# Shaping a minibinder against a Prevotellaceae sorting-domain protein

The target is a T9SS type A sorting domain-containing protein from Prevotellaceae, possibly just one domain of it: MTTIASDNFSRYQVSPNPTRDGYVNVRVELTELDALVLRLYAPNGALLQTEQHDADNYHATRLYLPVAGTYVLEMLSRGTKRSVKLIRR

The starting minibinder has 88 residues: LSEILERLRREVEKLSADVRRRYRERKGEPLSVVLEFGDIDKEGELNVIVEIGEDPFGVEADVPQNTEEEVKEELREGFETILEYLLQ

In silico complex, binder last:
């Protein structure tokens, strides 16, 4: 019986971070083709946005942070979750 | 163009060192910073990944439409914004 490693995140980039105008570019590189789910949480903890991206090695999107504060971006692929702080001034 | 990118890389390294020094002076602790200097993307933006601990930050500057000194100022402002966040 063979177990396949589940961590598919090779690299991820968020810029500008912190952002002054509220826009953050998010780029995610996966080692194997897979779908990507992004969940953006507001500073008060509310889920603001979910994005579902079809399978690819590269996923790129631009997120908007409507108010100043610290947000959490959850990135999910192959059952692995990564969290990143996104900051708007 | 290649020479400009090398000068900008050196400026980024200097800015990172300044941030680490100022953070230590204000907090009394070292700051772990890992830089990844990108290339200019298709939109003309230079992007620098700034990893602090496990948290990724990013600094960017618009290269084609600005003088080298203006690009350096944009990079400096980005690093200042990161430091301001860390010190709050």

The site includes the target strand from R11 to S15, the P16–N17–P18 loop and neighbouring strands, with positive side chains at R11, R20, R27, K85 and R89. The binder meets it with four strands and its second helix.

Every structure and outcome here is computed; none is measured. Each design makes substitutions in the reference, the best binder so far, and is compared with it.

## 1. D41P, P56E and E60K

Binder D41 forms a salt bridge with target R27, P56 lies against target Y12, V14 and V84, and E60 against target P16. How do these substitutions affect the favourability of binding?

Result: It is predicted to go down.

No reliable pose emerges. Removing acids opposite a basic surface may hurt, but the three effects cannot be separated.

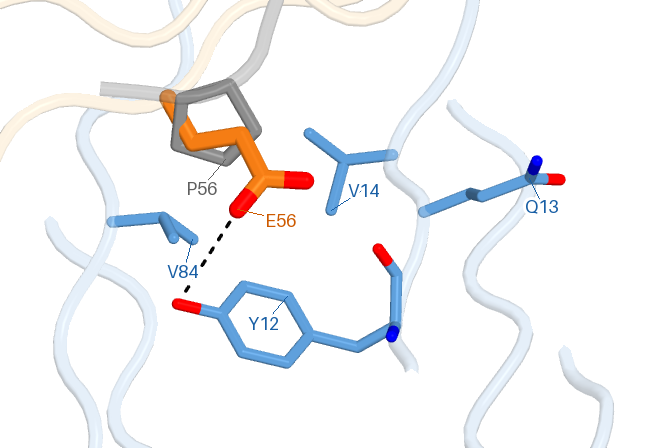
P56E near target Y12, V14 and V84, with the old side chain gray, the new one orange and target residues blue. The close-ups each come from a single predicted structure, whose polar contacts are dashed; some don't hold up in repeat predictions, and the text doesn't count them.

## 2. I82T

I82, in the binder's second helix, rests against target P18. Is I82T an improvement over the reference?

Result: No, it is predicted to be a large step backward.

Placement becomes uncertain. Smaller, more polar threonine may weaken packing at P18 or within the binder itself.

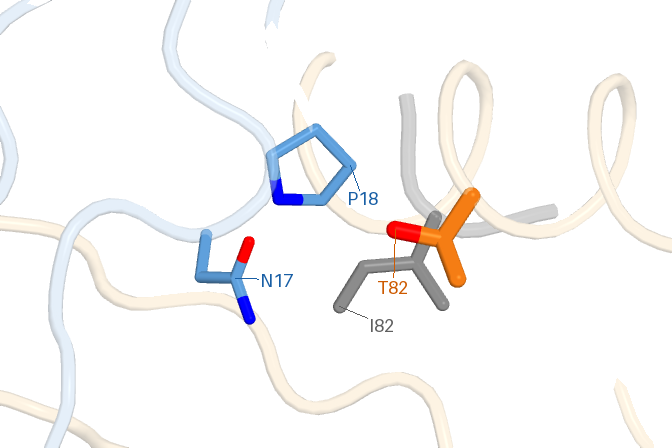
I82T, overlaid on the earlier pose, with target N17 and P18.

## 3. F57H, G58R and E77F

Binder F57 contacts target N17, P18 and I87, G58 hydrogen-bonds backbone to backbone with N17, and E77 pairs with target R20. Could you say whether this change favours binding?

Result: No, it is predicted to be strongly unfavourable.

The complex cannot be modelled with confidence. Lost hydrophobic contact, crowding and a missing salt bridge could each contribute.

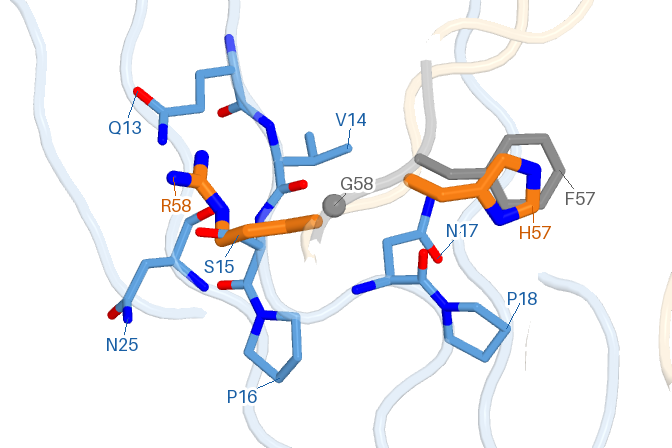
F57H and G58R, overlaid on the earlier pose, along target Q13 to P18.

## 4. I49M

I49, on the binder's third strand, leans on target Q13. Is the I49M variant a stronger binder than the reference, or a weaker one?

Result: A stronger one, by prediction, and it becomes the reference.

Methionine only grazes target Y12 and Q13. Its flexibility may help, but the contacts do not explain the gain.

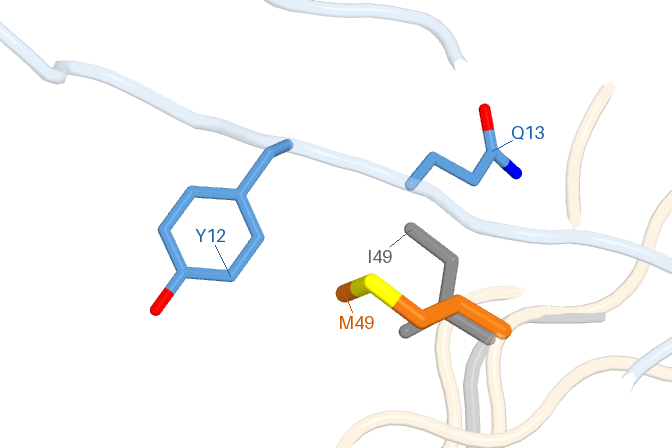
I49M beside target Y12 and Q13.

## 5. F57K

The ring of binder F57 sits against target N17, P18 and I87. With F57K, is binding tightened or loosened?

Result: Greatly loosened, by the look of the prediction.

No dependable pose is found. A charged, flexible lysine is probably a poor replacement for a ring against proline and isoleucine.

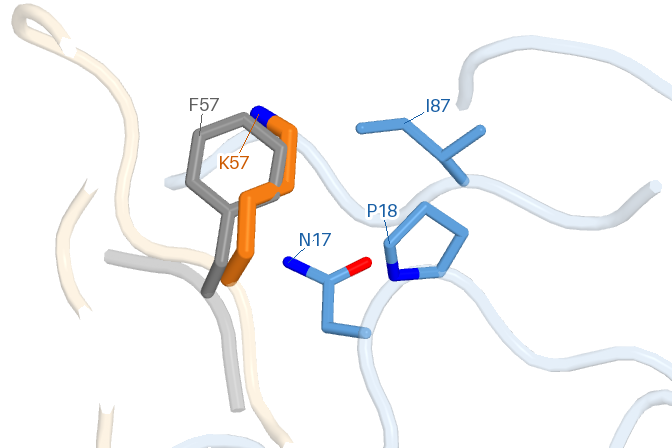
F57K, overlaid on the earlier pose, with target N17, P18 and I87.

## 6. N47Y, F57V and Y85D

Binder N47 hydrogen-bonds to target S15, while F57 and Y85 both touch target P18 and I87. If you tried these substitutions, what would you anticipate?

Result: A steep decline in predicted binding.

The pose is unresolved. Removing both rings plausibly uncovers the hydrophobic patch, though tyrosine at 47 may also interfere.

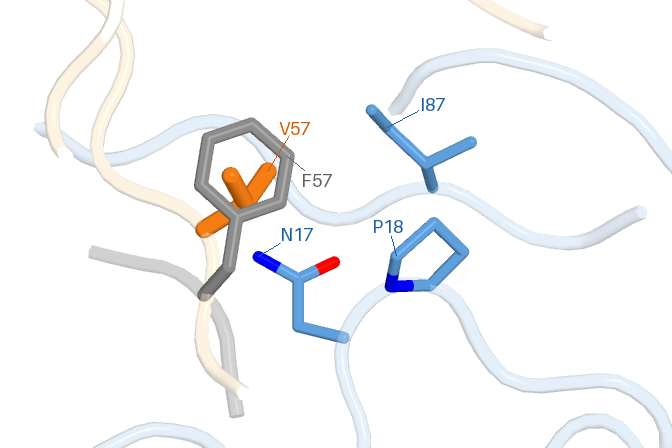
F57V with target N17, P18 and I87.

## 7. G58N

Binder G58, on the fourth strand, shares a backbone hydrogen bond with target N17. What does G58N do to the favourability of binding?

Result: The predicted favourability falls sharply.

The binder has no convincing placement. Where backbones approach this closely, there may be little room for a side chain.

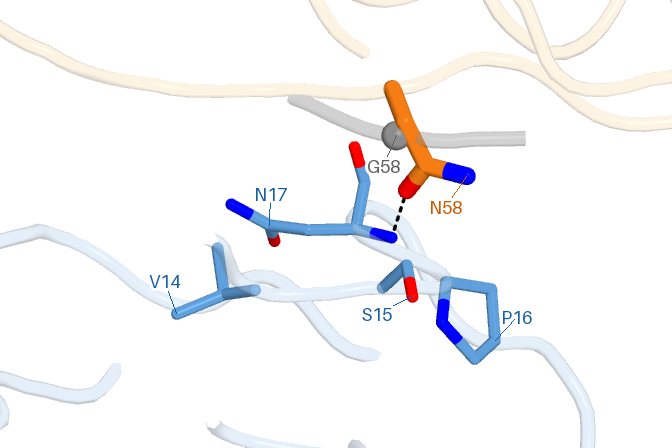
G58N alongside target V14 to N17.

## 8. P56D

Binder P56 now touches target V14 and V84, with a backbone hydrogen bond to target N17. Does P56D improve on the reference?

Result: Yes, it is a predicted improvement, and is carried forward.

Aspartate keeps the N17 bond and both touches and hydrogen-bonds to target Y12, which binder M49 also settles against. The new polar contact probably outweighs the lost valine contacts. Design 1 had the longer glutamate here, but its other substitutions prevent a fair comparison.

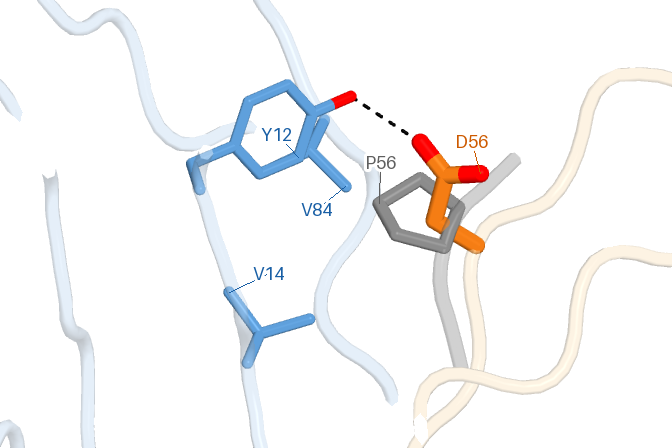
P56D with target Y12, V14 and V84.

## 9. V19I, F37E and E45R

Binder V19, in the first helix, has no steady target contact. The backbone of loop residue F37 hydrogen-bonds to target R11, and E45 brushes target R27. Is this a favourable change?

Result: Yes, favourable in the prediction; all three enter the reference.

I19 still makes no steady contact, E37 only skims R11, and R45 sits near the like-charged R27. Elsewhere, binder D39 and E60 gain salt bridges to R11 and R27 respectively, and M49 reaches target V14, while D56 eases off target Y12 and I82 off target P18. The benefit may be indirect, and no single substitution can claim it.

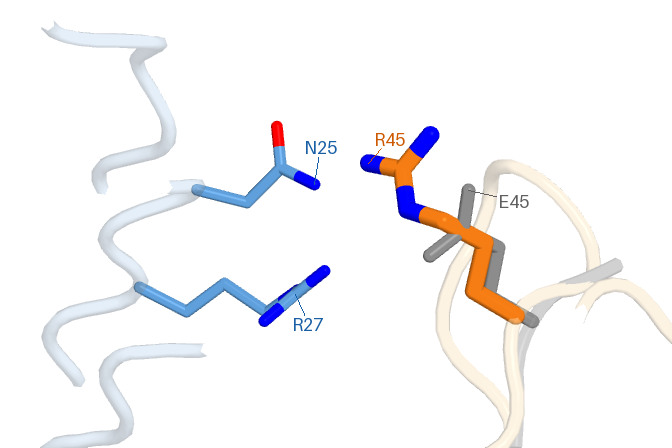
E45R near target N25 and R27.

## 10. K14R

K14, in the binder's first helix, has no lasting contact with the target. Does K14R make a stronger binder or a weaker one?

Result: Neither; predicted binding is about equivalent, and the reference stands.

Arginine keeps the charge and likewise stays clear of the target.

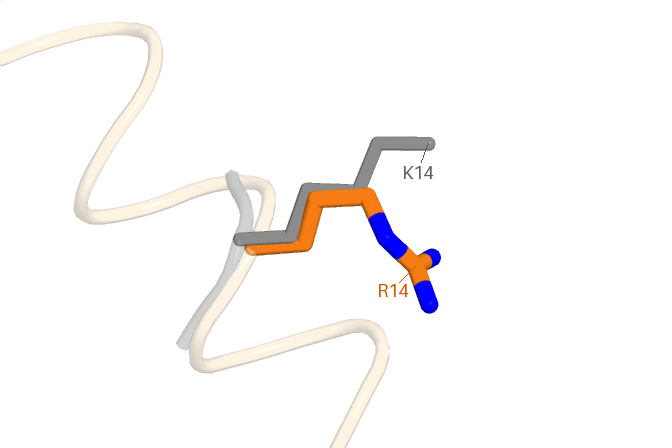
K14R, with no target residue close enough to draw.

## 11. E36L, D55R and E60P

Binder E36, D55 and E60 form salt bridges with target R11, K85 and R27 respectively. E60 also hydrogen-bonds to target S15 and N25. Do these substitutions tighten binding or loosen it?

Result: They loosen it greatly, according to the model.

No trustworthy pose remains. Lost acids, an arginine facing lysine and a proline within a strand are all plausible causes.

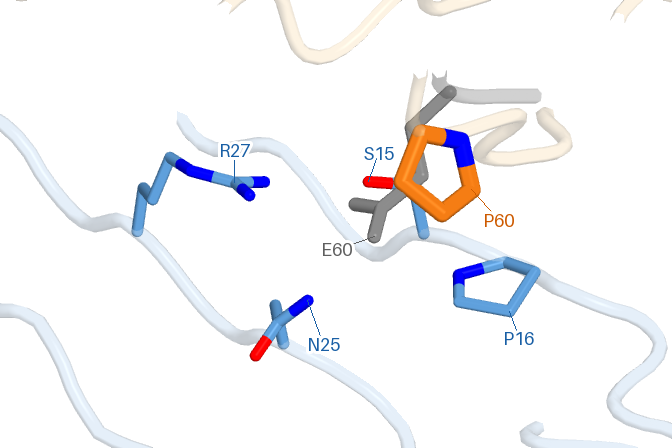
E60P, overlaid on the earlier pose, with target S15, P16, N25 and R27.

## 12. P64S

Binder P64 lies in a loop without steady target contact. What would you expect from P64S?

Result: Essentially no change in predicted binding, so proline stays.

Serine makes no steady contact either, and the loop seems to tolerate it.

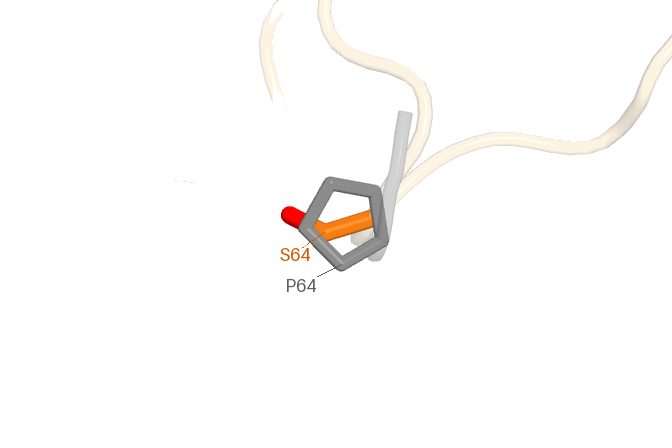
P64S, with no target residue near enough to show.

## 13. M49E

Binder M49 lies across target Q13 and V14. How does M49E affect the favourability of binding?

Result: It goes down in the prediction.

Glutamate gains a salt bridge with target R11 and a hydrogen bond to Q13, and binder D56 again rests on target Y12, but the V14 contact disappears. Polar bonds may not repay the cost of drawing a charge out of water here.

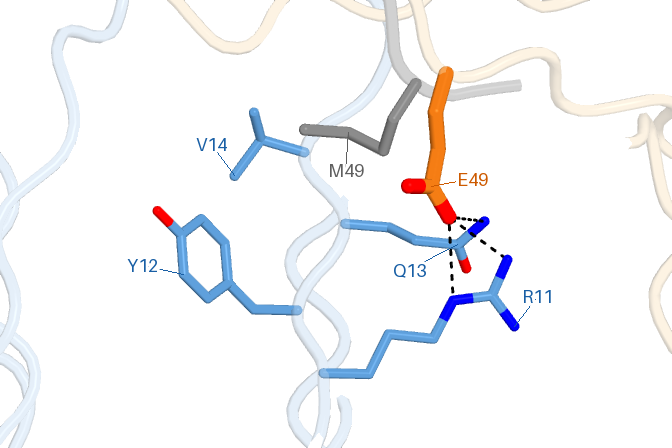
M49E with target R11, Y12, Q13 and V14.

## 14. D39E, R45E and E60V

Binder D39 pairs with target R11 near the like-charged target E29, R45 is close to target R27, and E60 bonds to target S15, N25 and R27. Is this variant an improvement?

Result: No, the model puts it far behind the reference.

E45 pairs with R27, but E39 loses steady contact and V60 merely touches S15. Binder T81 loses its bond to target R20, and E84 its bridges to R20 and target R89. Together, these losses apparently outweigh the new charge pair.

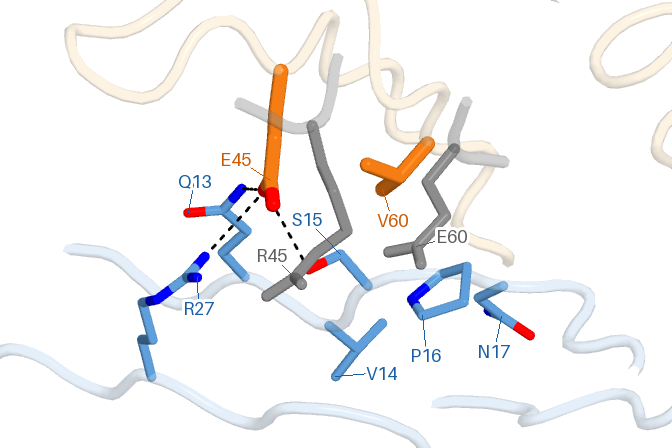
E60V and R45E near target S15, P16 and R27, with the old binder overlaid on the new pose.

## 15. G58T

Binder G58 still meets target N17 through the backbone. Would you call G58T a favourable change?

Result: No, it is computed to be highly unfavourable.

Threonine keeps that bond, touches target S15 and hydrogen-bonds to the backbone of target V14, but the pose shifts. The second helix gains contacts with target P18 and R89, while binder E36 and D39 lose their bridges to target R11, and D41 its bridge to target R27. As with asparagine, making room for a side chain seems costly.

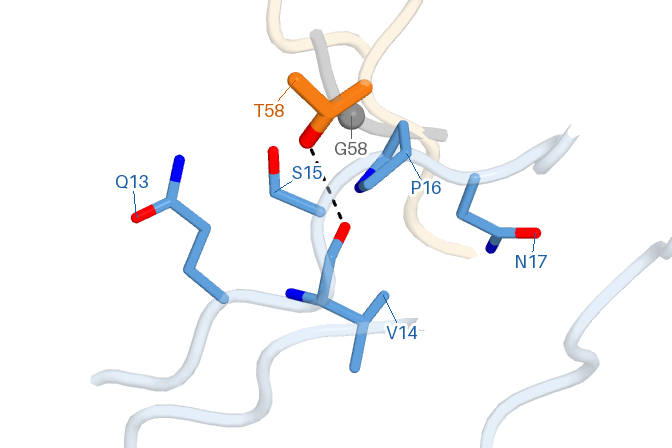
G58T alongside target Q13 to N17.

## 16. E84I

E84, on the binder's second helix, forms salt bridges with target R20 and R89. Is the E84I variant stronger or weaker than the reference?

Result: It is predicted to be a much weaker binder.

Isoleucine hardly reaches R89, and binder Y85 loses touch with target P18. The acid probably anchors the helix.

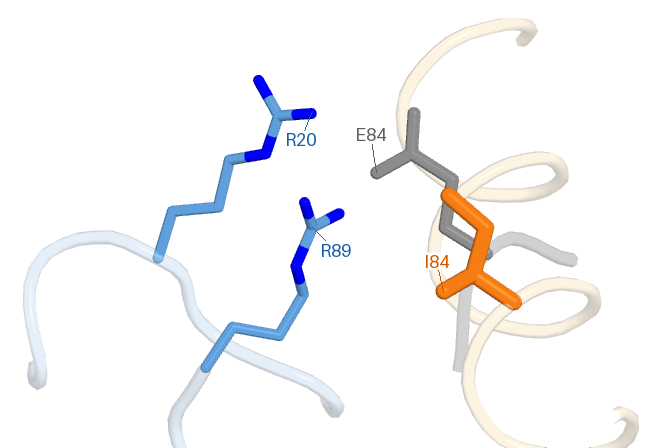
E84I with target R20 and R89.

## 17. E60K, I82L and E84F

Binder E60 pairs with target R27, I82 lightly touches target N17 and P18, and E84 pairs with target R20 and R89. Is binding tightened or loosened by these substitutions?

Result: Loosened a great deal, going by the prediction.

The model cannot place the binder reliably. Losing E84 could suffice, as design 16 suggests, and lysine facing R27 may add repulsion.

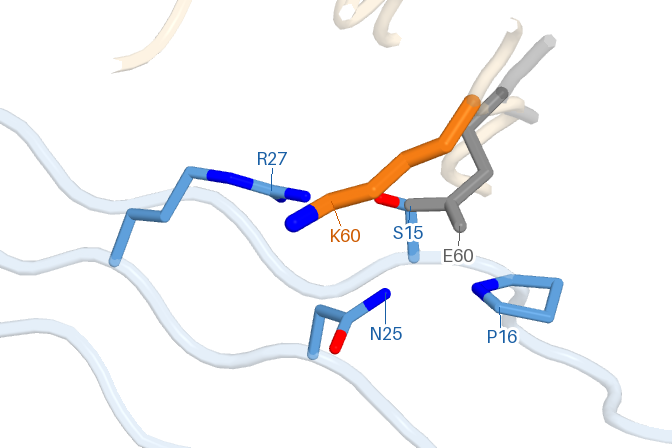
E60K, overlaid on the earlier pose, with target S15, P16, N25 and R27.

## 18. F57L

Binder F57 continues to cover target N17, P18 and I87. What outcome would you anticipate for F57L?

Result: A decline in predicted binding.

Leucine retains only N17, though binder D56 gains contact with target V84. Hydrophobicity alone seems insufficient without the ring's reach to P18 and I87.

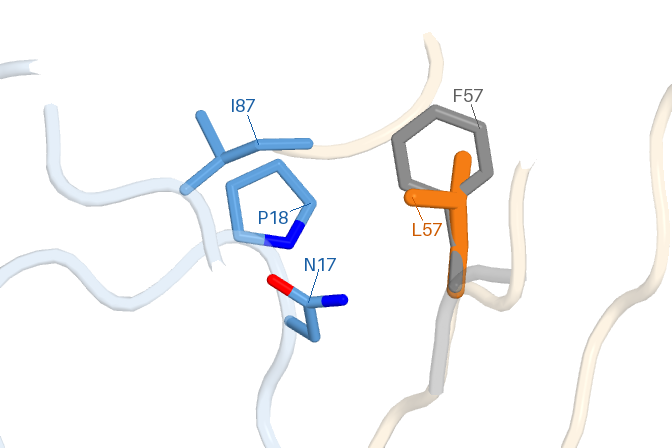
F57L with target N17, P18 and I87.

## 19. E36D, I82W and Y85I

Binder E36 pairs with target R11, I82 grazes target N17 and P18, and Y85 rests on P18 and target I87. How does the favourability of binding respond to these substitutions?

Result: It is predicted to drop steeply.

No credible pose appears. A shorter acid, a bulky tryptophan and a lost tyrosine ring may each play a part.

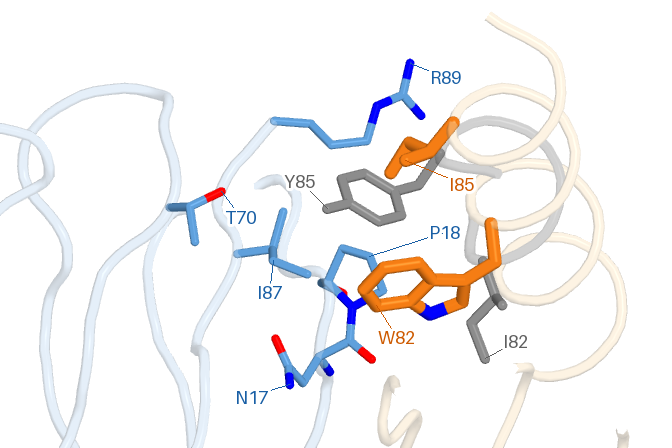
Y85I and I82W, overlaid on the earlier pose, near target N17, P18, I87 and R89.

## What this target wants from a binder

The best design overall is design 9, carrying V19I, F37E, E45R, I49M and P56D. It has a confidently modelled interface and is predicted to bind far better than the start.

Its sequence is: LSEILERLRREVEKLSADIRRRYRERKGEPLSVVLEEGDIDKEGRLNVMVEIGEDDFGVEADVPQNTEEEVKEELREGFETILEYLLQ

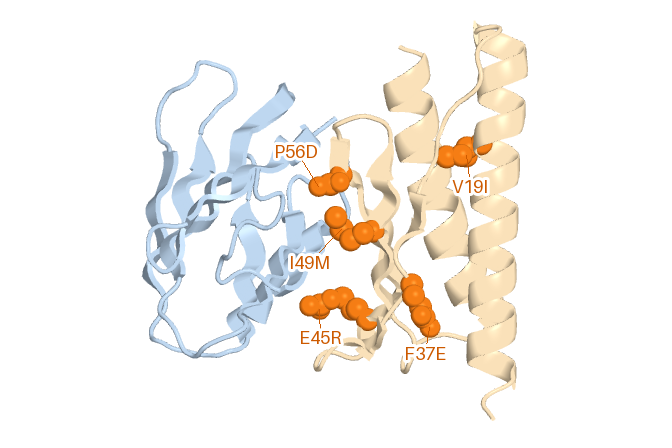
The final complex, with the target pale blue, the binder pale orange and side chains that differ from the start as orange spheres.

The predictions favour a close fit around target N17 and P18: glycine at binder position 58, and phenylalanine at 57 reaching P18 and target I87. Binder Y85 shares that patch, though it is never changed alone. Isoleucine is preferred to threonine at binder 82, despite its light final contact. Nearby, binder 49 favours methionine against target Q13 and V14, and binder 56 favours aspartate bonded to target Y12.

Around this centre, the predictions favour acids facing the target's positive charges. The clearest case is binder E84 with target R20 and R89. Binder E36 and D39 meet target R11, D41 and E60 meet target R27, and D55 meets target K85, although these acids are only tested in combinations. Binder N47 and T81 add hydrogen bonds to target S15 and R20 respectively.

The predictions argue against adding a side chain at binder 58, giving up the ring at 57 or stripping away those acids. They also warn against chasing a single new bond, since glutamate at 49 and threonine at 58 each gain one while predicted binding falls.